# Reading an antibody interface on an Hfq-related protein

An arginine, long, flexible and positively charged, stands out among the strands and loops of our target, an Hfq-related RNA-binding protein from Cyanophyceae. What should an antibody Fv offer such a surface?

Target sequence: MAEITIAIGNNKGKSSTSNEQMSELDVNLPSTRQTQGSIKDKIEVSIKLLTGDVFVGRIVWQDPECLFFTDANERKTLISRRAIAYIQYQ

Starting Fv: VH: EVQLQQSGAELVKPGASVKLSCKASGYTFTRSTMHWVKQRPGRGLEWIGRIIPEDGSTKYNLKFKSKATLTVDKPSSTAYMQLSSLTSEDSAVYYCARDPGPNIPDGMYWGQGTTLTVSS VL: QAVVTQESALTTSPGETVTLTCRSSTGAVTTGHFPNWVQEKPRHLFTGLIGGTSFRYPGVPARFSGSLIGNKAALTITGAQTEDEAIYFCALTYEAVAVFGGGTKLTVL

Backbone model:
């Protein structure tokens, strides 16, 4: 049930960007920073997938390939970045 | 078209149990969440709980945790709510409501309601 | 336990803009409360309008919009119509438990 979650917006400043297994996450990208801010502030987002599916909830954590998402029902979804058409931040 | 067909009205005696049903059609049953809601005249709506048909996981309002049991039957696309140890406080209209979930972005639909009367 | 509060009744006229509000006893309503708006018409006809803060469900008329205003969730009907006369419930979610407000009876004269 409970998943092990790595690297929620609590990363120590510089250490998450260089030598970890997930070192490809570029924290200098504006998109990465916006997403980290939304994770920290628990901002509601709407994620539209290329399949047409719509997710309403919040992003719990991110890595270079995926967003981990939860909704009002505590349904947890690992969303591939390649599947995303767009994200609407509230 | 999404439809939720609820079972017919029930008249039961105090202390009995009843099982209410909600048959879903027009969507993939396992890709949504089913909520149950109680309505009493003048008392508004009370959320009872929800079930995720894919894995059967449930969450209950604490007020209803010892009263209601939510289950599903995937082959028939039917959700059930069993209410136990009935009292007059359980007399109400009960609704199932389908939360569209993340995979099928269509509307949130409500069943027509089942009236339960608990009478001595 | 949280209490969700709505206006008991509001009156508007066709063509007017009206805003219904949804207040939490725990403090400011945030996106983490996943506000949800539901319309009840006579004979127990329930229609979901808004999920989350502002996501309008497919098929819901564009005159309905959701937002957060002044620490409350809000449902705005821009250009109310006579068929909008109904009872409107909001629900707020606290750790995956939903709590309904008492409902607002909207009269359109």
């Amino acid at each position: 049930m409970a998943e092990i979650t790595i690297a929620i917006g609590n990363n120590k400043g510089k250490s998450s960007t260089s030598n970890e297994q997930m070192s490809e996450l570029d924290v200098n990208l504006p998109s990465t920073r916006q997403t980290q801010g939304s994770i920290k502030d628990k901002i509601e987002v709407s994620i539209k997938l290329l399949t047409g599916d719509v997710f309403v909830g919040r992003i719990v954590w991110q890595d270079p390939e995926c967003l981990f998402f939860t909704d009002a029902n505590e349904r947890k979804t690992l969303i591939s970045r390649r599947a995303i058409a767009y994200i609407q931040y509230q | 078209e999404v439809q939720l067909q609820q079972s017919g009205a029930e008249l039961v005696k105090p202390g009995a149990s009843v099982k209410l049903s909600c048959k879903a059609s027009g969507y993939t049953f396992t890709r949504s969440t089913m909520h149950w809601v109680k309505q009493r005249p003048g008392r508004g709506l009370e959320w009872i709980g929800r079930i995720i048909p894919e894995d059967g996981s449930t969450k209950y309002n604490l007020k209803f945790k010892s009263k209601a049991t939510l289950t599903v039957d995937k082959p028939s696309s039917t959700a059930y709510m069993q209410l136990s140890s009935l009292t007059s406080e359980d007399s109400a209209v009960y609704y199932c409501a389908r939360d569209p979930g993340p995979n099928i972005p269509d509307g949130m639909y409500w069943g027509q309601g089942t009236t339960l009367t608990v009478s001595s | 336990q949280a209490v969700v509060t709505q206006e008991s009744a509001l009156t508007t006229s066709p063509g007017e803009t009206v805003t219904l509000t949804c207040r939490s006893s725990t403090g400011a309503v945030t996106t983490g409360h996943f506000p949800n708006w539901v319309q009840e018409k006579p004979r127990h006809l329930f229609t979901g309008l808004i999920g989350g803060t502002s996501f309008r469900y497919p098929g819901v008329p564009a005159r309905f919009s959701g937002s957060l205003i002044g620490n409350k969730a809000a449902l705005t009907i821009t250009g109310a119509q006579t068929e909008d006369e109904a009872i409107y419930f909001c629900a707020l979610t606290y750790e995956a438990v939903a709590v309904f407000g008492g409902g607002t009876k909207l009269t359109v004269l």

Every structure and outcome here is computed, with predicted complexes judged at their interface and nothing measured. Each mutant is compared with the parent, the best design so far. Binder residues carry VH or VL, and numbering runs sequentially along each chain.

## 1. VL A96G

I'm curious: does VL A96G, in CDR-L3, hold the target more firmly than the parent does?

Result: No, just about as firmly in the prediction, so the parent stays. The starting Fv has no reliable binding pose to compare with. VL Gly96, lacking a side chain, only grazes target Ala72 and Glu74.

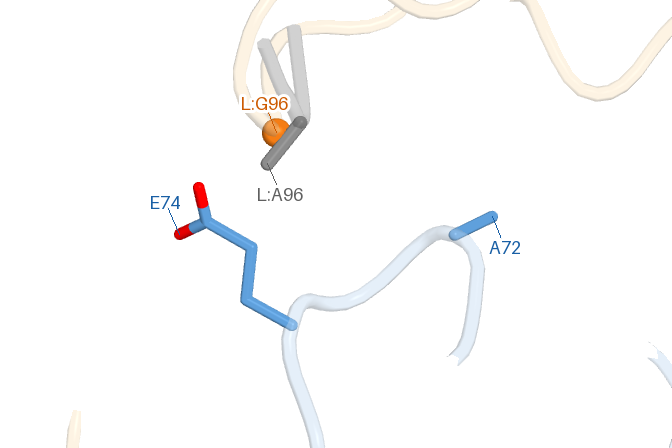
VL A96G near target Ala72 and Glu74, with the old side chain gray, the new one orange and target residues blue, as in all close-ups. Only one of the repeated predictions is pictured each time, with dashes for its possible hydrogen bonds; a bond that most other predictions lack is treated as absent in the text.

## 2. VH P105Y

Does VH P105Y, in CDR-H3, sacrifice binding strength?

Result: No, predicted strength improves, and this becomes the parent. The Fv now settles into a pose, with VH Tyr105 against target Val54. An aromatic ring suits that hydrophobic neighbor, though removing proline may also free the loop's backbone.

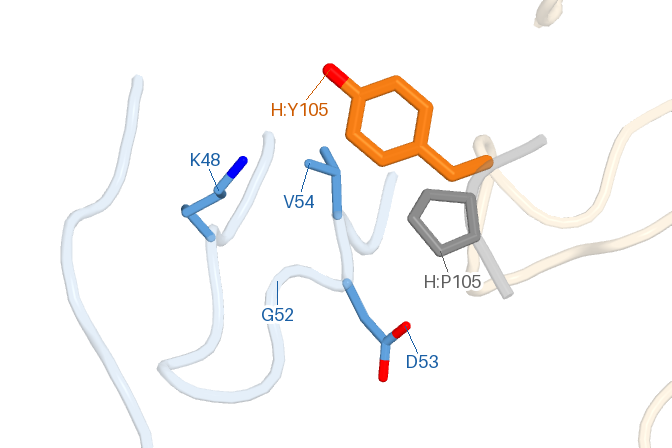
VH P105Y with target Lys48, Gly52, Asp53 and Val54.

## 3. VH Y105F; VL F34K, F55N, E95K

Should we prioritize VH Y105F with VL F34K, F55N and E95K, spread over four loops?

Result: No, predicted binding falls sharply. No dependable pose remains. In the parent, VL Phe34 (CDR-L1) rests on target Gly57, Asp71 and Ala72, and VL Phe55 (CDR-L2) on target Ser46, Val56 and Gln90. Trading both rings for polar side chains plausibly costs packing. We cannot separate that from changing VH Tyr105, or VL Glu95, which skims target Glu74.

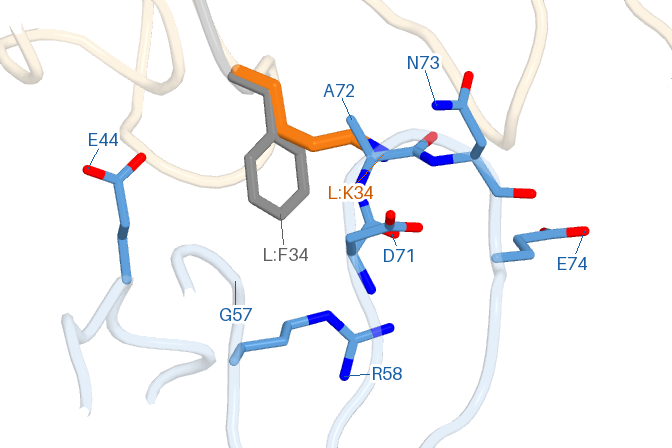
VL F34K overlaid on the parent's pose, near target Gly57, Asp71 and Ala72.

## 4. VH M108F; VL F55Y

Is the mutant with VH M108F in CDR-H3 and VL F55Y a tighter or a looser binder?

Result: Tighter, as modelled, and both mutations carry forward. VH position 108 makes no consistent target contact either way. VL Tyr55 keeps target Val56 and trades Ser46 and Gln90 for Val54. Nearby, VL Thr53 gains a hydrogen bond to target Glu44 and contact with Gln90, while VH Asn103 loses its bond to the target Val54 backbone. Either mutation could be responsible.

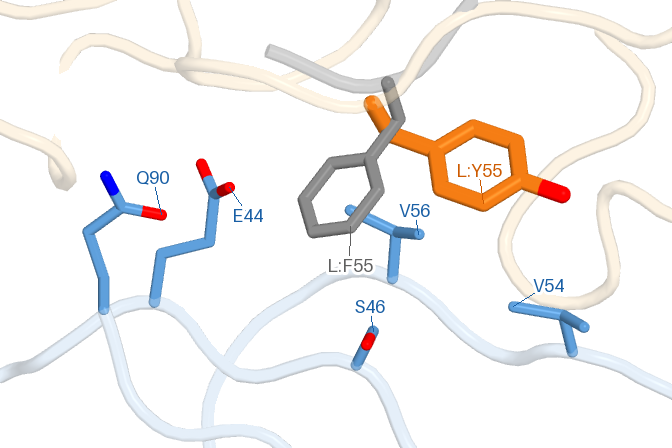
VL F55Y with target Glu44, Ser46, Val54, Val56 and Gln90.

## 5. VH R31Q, R50I, P102I; VL F34W

Would VH R31Q, R50I and P102I, one per VH loop, plus VL F34W hurt binding?

Result: Yes, they are predicted to hurt badly. The pose becomes uncertain. In the parent, VH Pro102 nestles against target Phe55, Phe69, Asp71 and Arg75 and makes a backbone hydrogen bond with Val56, a fit isoleucine may disturb. VH Arg50 bonds to the target Asn73 backbone, while VH Arg31 only brushes Arg75. With VL Phe34 also replaced, blame stays unassigned.

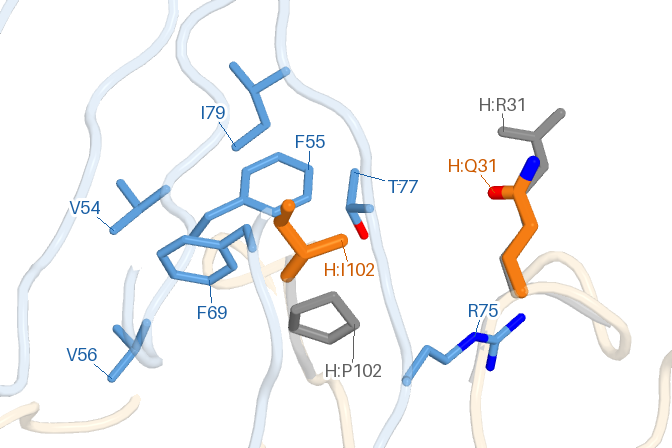
VH P102I and R31Q overlaid on the parent's pose, near target Phe55, Val56, Phe69 and Arg75.

## 6. VH N103W; VL F34W

What do you think: do VH N103W, in CDR-H3, and VL F34W give a firmer hold?

Result: No, the predicted hold weakens, and we keep the parent. VH Trp103 still touches target Asp53 and Phe55 but lacks asparagine's hydrogen bond to Asp53. VL Trp34 extends to target Arg58. Hydrogen bonds vanish from VH His35 to target Asn73, and from VL Thr31 and Thr53 to target Glu44. Perhaps the two bulky rings together shift the fit.

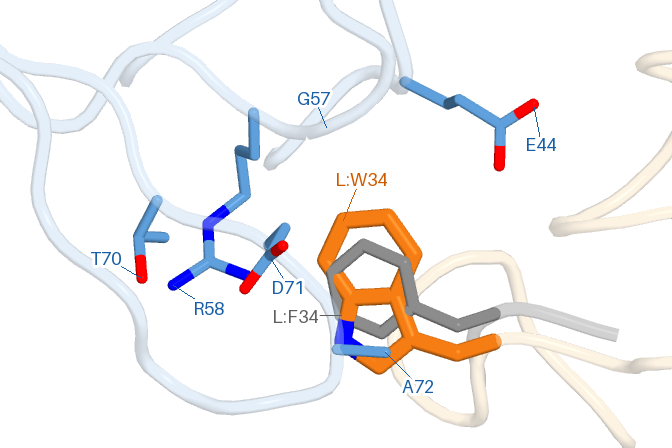
VL F34W with target Gly57, Arg58, Asp71 and Ala72.

## 7. VH Y105P; VL Y55F

Does reverting with VH Y105P and VL Y55F sacrifice strength?

Result: Yes, predicted strength drops. VL Phe55 covers target Val54 and Val56 just as tyrosine does. VH Pro105, however, gives up tyrosine's light touch on target Asp53 and Val54, and VH Pro102 loses its bond with target Val56 and its packing on Phe69 and Asp71. Alongside mutant 2, this suggests proline at VH 105 misshapes the loop.

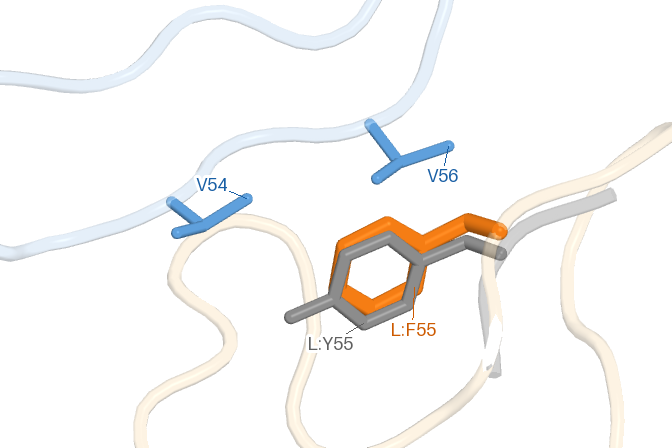
VL Y55F with target Val54 and Val56.

## 8. VH R31N; VL T31N, F34V, T53D

Should we put VH R31N with VL T31N, F34V and T53D high on our list?

Result: No, computed binding falls steeply. No trustworthy pose emerges. In the parent, VL Thr31 (CDR-L1) bonds to the backbone of target Lys42 and Glu44, and VL Thr53 (CDR-L2) bonds to Glu44, which an aspartate would probably repel. The VL Phe34 ring is also gone, as is VH Arg31 beside target Arg75, so several causes are possible.

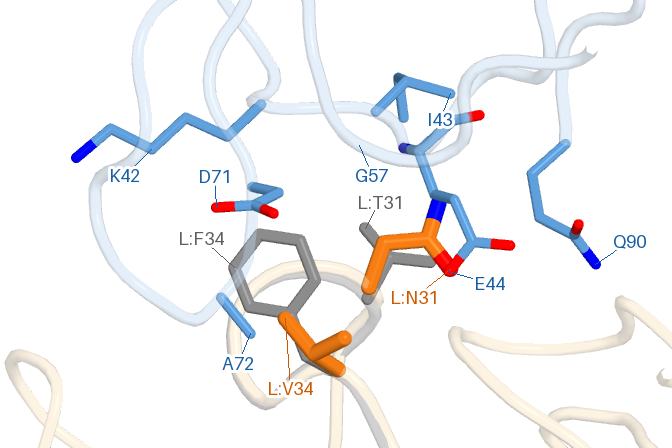
VL T31N and F34V overlaid on the parent's pose, near target Lys42, Glu44, Gly57 and Ala72.

## 9. VH Y105S; VL G32W, S54R, A96M

Is the mutant with VH Y105S and VL G32W, S54R and A96M, one per VL loop, tighter or looser?

Result: Looser, by prediction, so none is kept. VH Ser105 gains a hydrogen bond to the target Val54 backbone, and VL Trp32 packs on target Lys42, which glycine only grazed, and Arg58. VL Met96 touches target Glu74 as alanine does. But VL Arg54 forfeits serine's bond to target Gln90, and VH His35 loses its bond to target Asn73. New contacts need not add up to a gain.

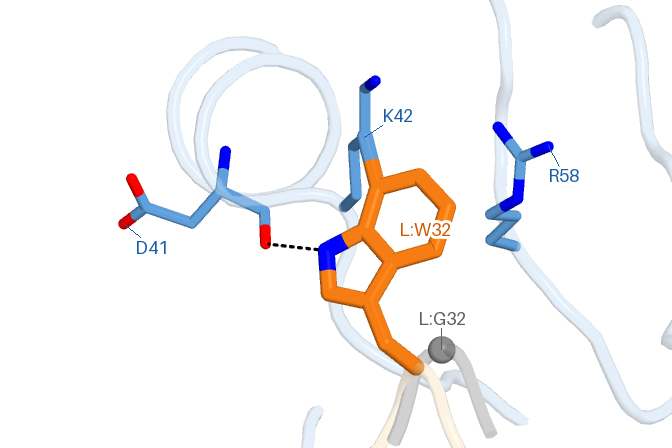
VL G32W with target Asp41, Lys42 and Arg58.

## 10. VH Y105Q; VL S54K

Would VH Y105Q with VL S54K hurt how the Fv sticks?

Result: No, the pair is predicted to help, and it becomes the parent. VH Gln105 lies more closely on target Asp53 and Val54, so a ring seems optional there. VL Lys54 gives up the bond to target Gln90, and VL Thr53 and Tyr55 shed some contacts. In exchange, VH Arg50 forms a salt bridge with target Glu74, VH Asn103 regains its bond to target Val54, and VL Phe34 reaches target Glu44. The benefit may lie in this resettling.

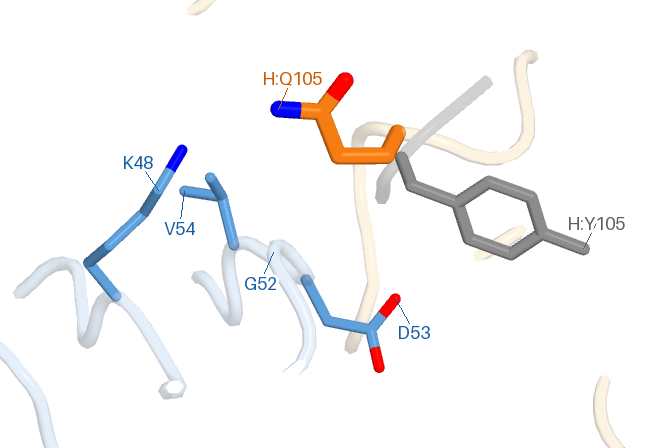
VH Y105Q with target Lys48, Gly52, Asp53 and Val54.

## 11. VL F34W, A96G

I wonder: do VL F34W and A96G together bind the target more firmly?

Result: No, about as firmly in the model, and the parent stays. VL Trp34 retains target Gly57, Asp71 and Ala72 but loses Glu44. VL Gly96 leaves target Glu74 and skims Ala72, while VL Thr31 slips off target Gln90. Tryptophan appears tolerable in this combination, perhaps because it still offers a flat face.

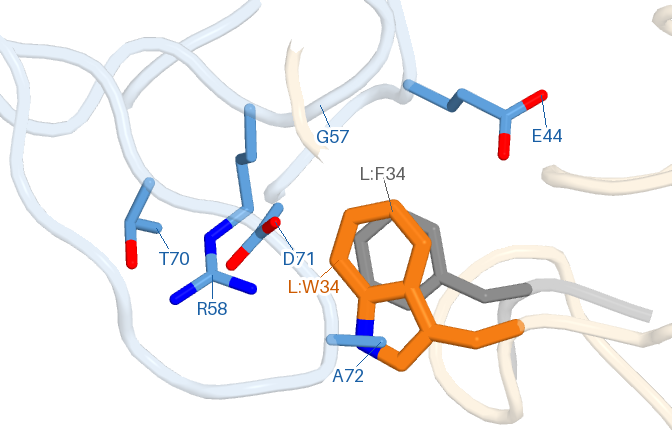
VL F34W with target Glu44, Gly57, Asp71 and Ala72.

## 12. VH S32G, N103W, Q105Y; VL E95K

Do VH S32G, N103W and Q105Y with VL E95K sacrifice strength?

Result: No, predicted strength improves, and all four carry forward. VH Trp103 gives up asparagine's hydrogen bonds but spans target Asp53, Phe55 and Arg75, where a broad ring suits both aromatic and cationic partners. VH Gly32 (CDR-H1) keeps the backbone bond to target Arg75, and VH Arg31 gains a salt bridge with target Asp53.

VH Tyr105 keeps target Val54 but leaves Asp53, and VL Phe34 leaves target Glu44. VL Lys95 (CDR-L3) still only skims target Glu74, though it may ease charge repulsion. No single mutation earns the credit, and mutant 6 suggests that VH Trp103 depends on context.

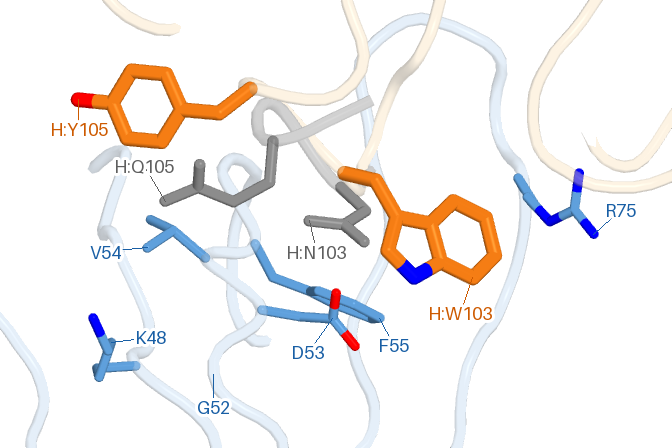
VH N103W and Q105Y with target Asp53, Val54, Phe55 and Arg75.

## 13. VH R50I

Should we prioritize VH R50I, in CDR-H2, on its own?

Result: No, predicted binding falls. Isoleucine still touches target Asn73 but cannot donate arginine's hydrogen bond to its backbone. This lone mutation suggests that packing cannot replace the polar interaction.

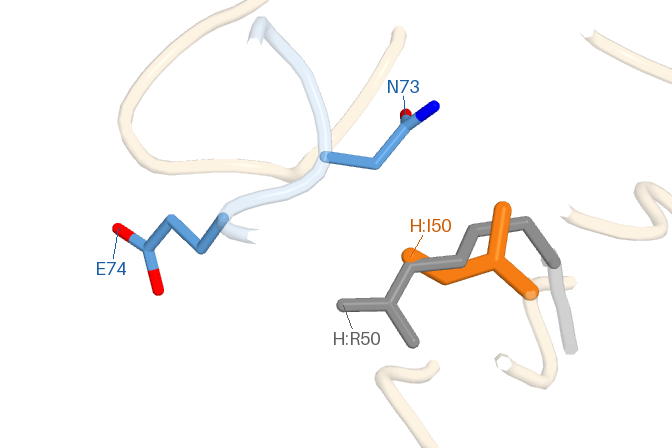
VH R50I with target Asn73 and Glu74.

## 14. VL F34L, Y55V

Is the VL F34L, Y55V mutant tighter or looser?

Result: Much looser, as computed. VL Leu34 keeps target Ala72 and picks up Glu44, but abandons Gly57 and Asp71. VL Val55 keeps target Val56 and loses Ser46. VL Thr53 regains hydrogen bonds to target Glu44, yet these apparently cannot replace the coverage of two rings.

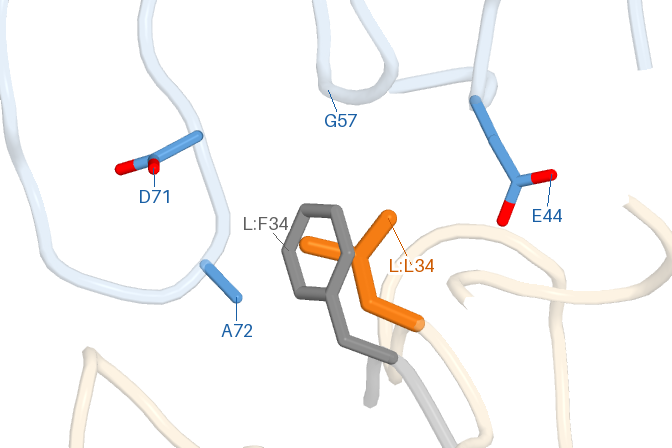
VL F34L with target Glu44, Gly57, Asp71 and Ala72.

## 15. VH E54Y, I104A; VL F34Y, A96R

Would VH E54Y and I104A with VL F34Y and A96R hurt binding?

Result: Yes, severely, the prediction says. No convincing pose survives. Tyrosine cannot make the salt bridge from VH Glu54 (CDR-H2) to target Arg75, and alanine offers less than VH Ile104 (CDR-H3) to target Val54 and Val56. Arginine may crowd target Asn73 and Glu74, where VL Ala96 fits. The hydroxyl added to VL Phe34 cannot be judged separately.

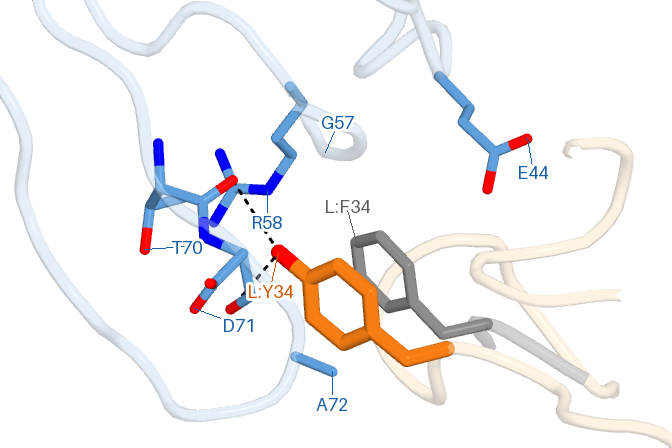
VL F34Y with target Gly57, Arg58, Asp71 and Ala72.

## 16. VH G32Y, R50H, I104L; VL Y55F

Tell me, do VH G32Y, R50H and I104L with VL Y55F give a firmer grip?

Result: No, the predicted grip is far weaker. The Fv has no assured pose. Tyrosine may crowd the backbone bond from VH Gly32 to target Arg75, and histidine may fall short of target Asn73. Even the conservative swaps at VH Ile104 and VL Tyr55 alter neighbors of target Val56, so the cause remains open.

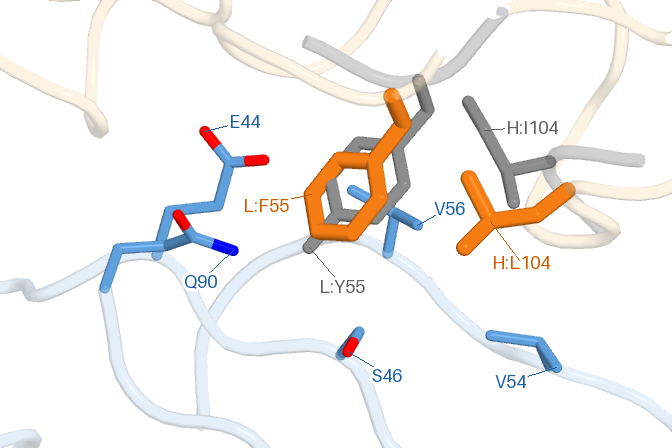
VL Y55F and VH I104L with target Ser46, Val54 and Val56.

## 17. VL T31A, F34V

Do VL T31A and F34V, both in CDR-L1, sacrifice strength?

Result: Yes, modelled strength declines. VL Ala31 still touches target Glu44 but lacks the hydroxyl to bond with its backbone. VL Val34 reaches only target Ala72, leaving Gly57 and Asp71. Either loss could matter.

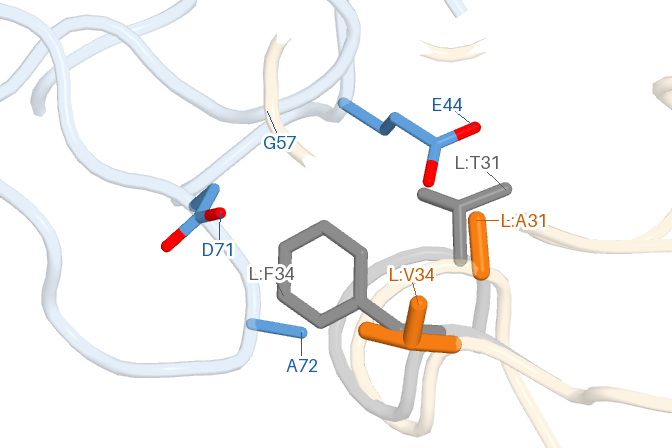
VL F34V and T31A with target Glu44, Gly57, Asp71 and Ala72.

## 18. VH I52S; VL G52V

Should we prioritize VH I52S, in CDR-H2, with VL G52V, in CDR-L2?

Result: No, predicted binding drops greatly. VH Ser52 scarcely reaches target Arg75, which isoleucine lies against. VL Val52 presses on target Glu44 and Val56 where glycine only grazes, possibly wedging the surfaces apart. Consistent with that, VL Thr31 loses its bond to target Glu44, VL Phe34 leaves target Gly57, and VH Arg50 stops packing on target Asn73.

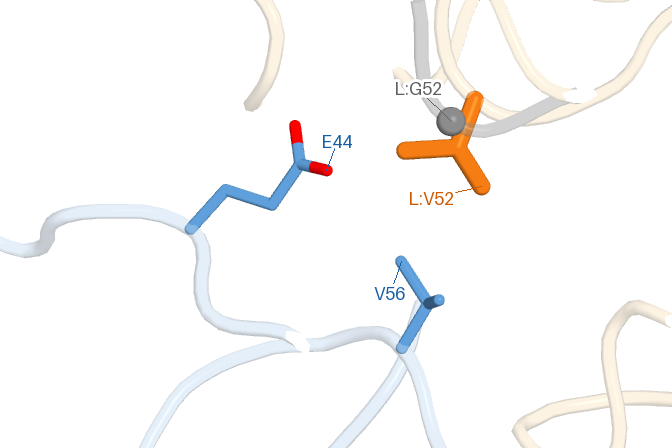
VL G52V with target Glu44 and Val56.

## What does this target want?

Mutant 12 is the best overall, carrying VH S32G, N103W, P105Y and M108F with VL S54K, F55Y and E95K. It is predicted to bind far better than the start, with moderate confidence in the interface.

Final Fv: VH: EVQLQQSGAELVKPGASVKLSCKASGYTFTRGTMHWVKQRPGRGLEWIGRIIPEDGSTKYNLKFKSKATLTVDKPSSTAYMQLSSLTSEDSAVYYCARDPGPWIYDGFYWGQGTTLTVSS VL: QAVVTQESALTTSPGETVTLTCRSSTGAVTTGHFPNWVQEKPRHLFTGLIGGTKYRYPGVPARFSGSLIGNKAALTITGAQTEDEAIYFCALTYKAVAVFGGGTKLTVL

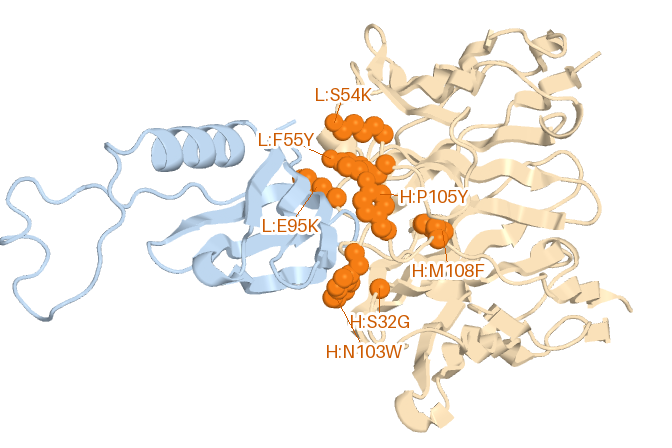
The final complex, target pale blue and binder pale orange, with side chains that differ from the start as orange spheres.

The predictions favor a CDR-H3 laid along the target's Asp53 to Val56 strand, with backbone hydrogen bonds and packing from VH Pro102 and Ile104, followed by tyrosine or glutamine at VH 105. They favor surrounding target Arg75 with the charge of VH Glu54, the bulk of VH Ile52 and Trp103, and backbone bonds from VH Thr30 and Gly32. Target Asn73 takes polar partners, VH Arg50 and Asp99, while target Asp53 pairs with VH Arg31.

On VL, they favor aromatic rings at 34 and 55, a hydroxyl at 31 for the target Glu44 backbone, and small residues at 52 and 96. Most of these preferences are inferred from contacts and combined mutations. The clearest things to avoid are proline at VH 105 and isoleucine at VH 50. More tentatively, avoid stripping the VL rings or adding bulk where the surfaces already meet.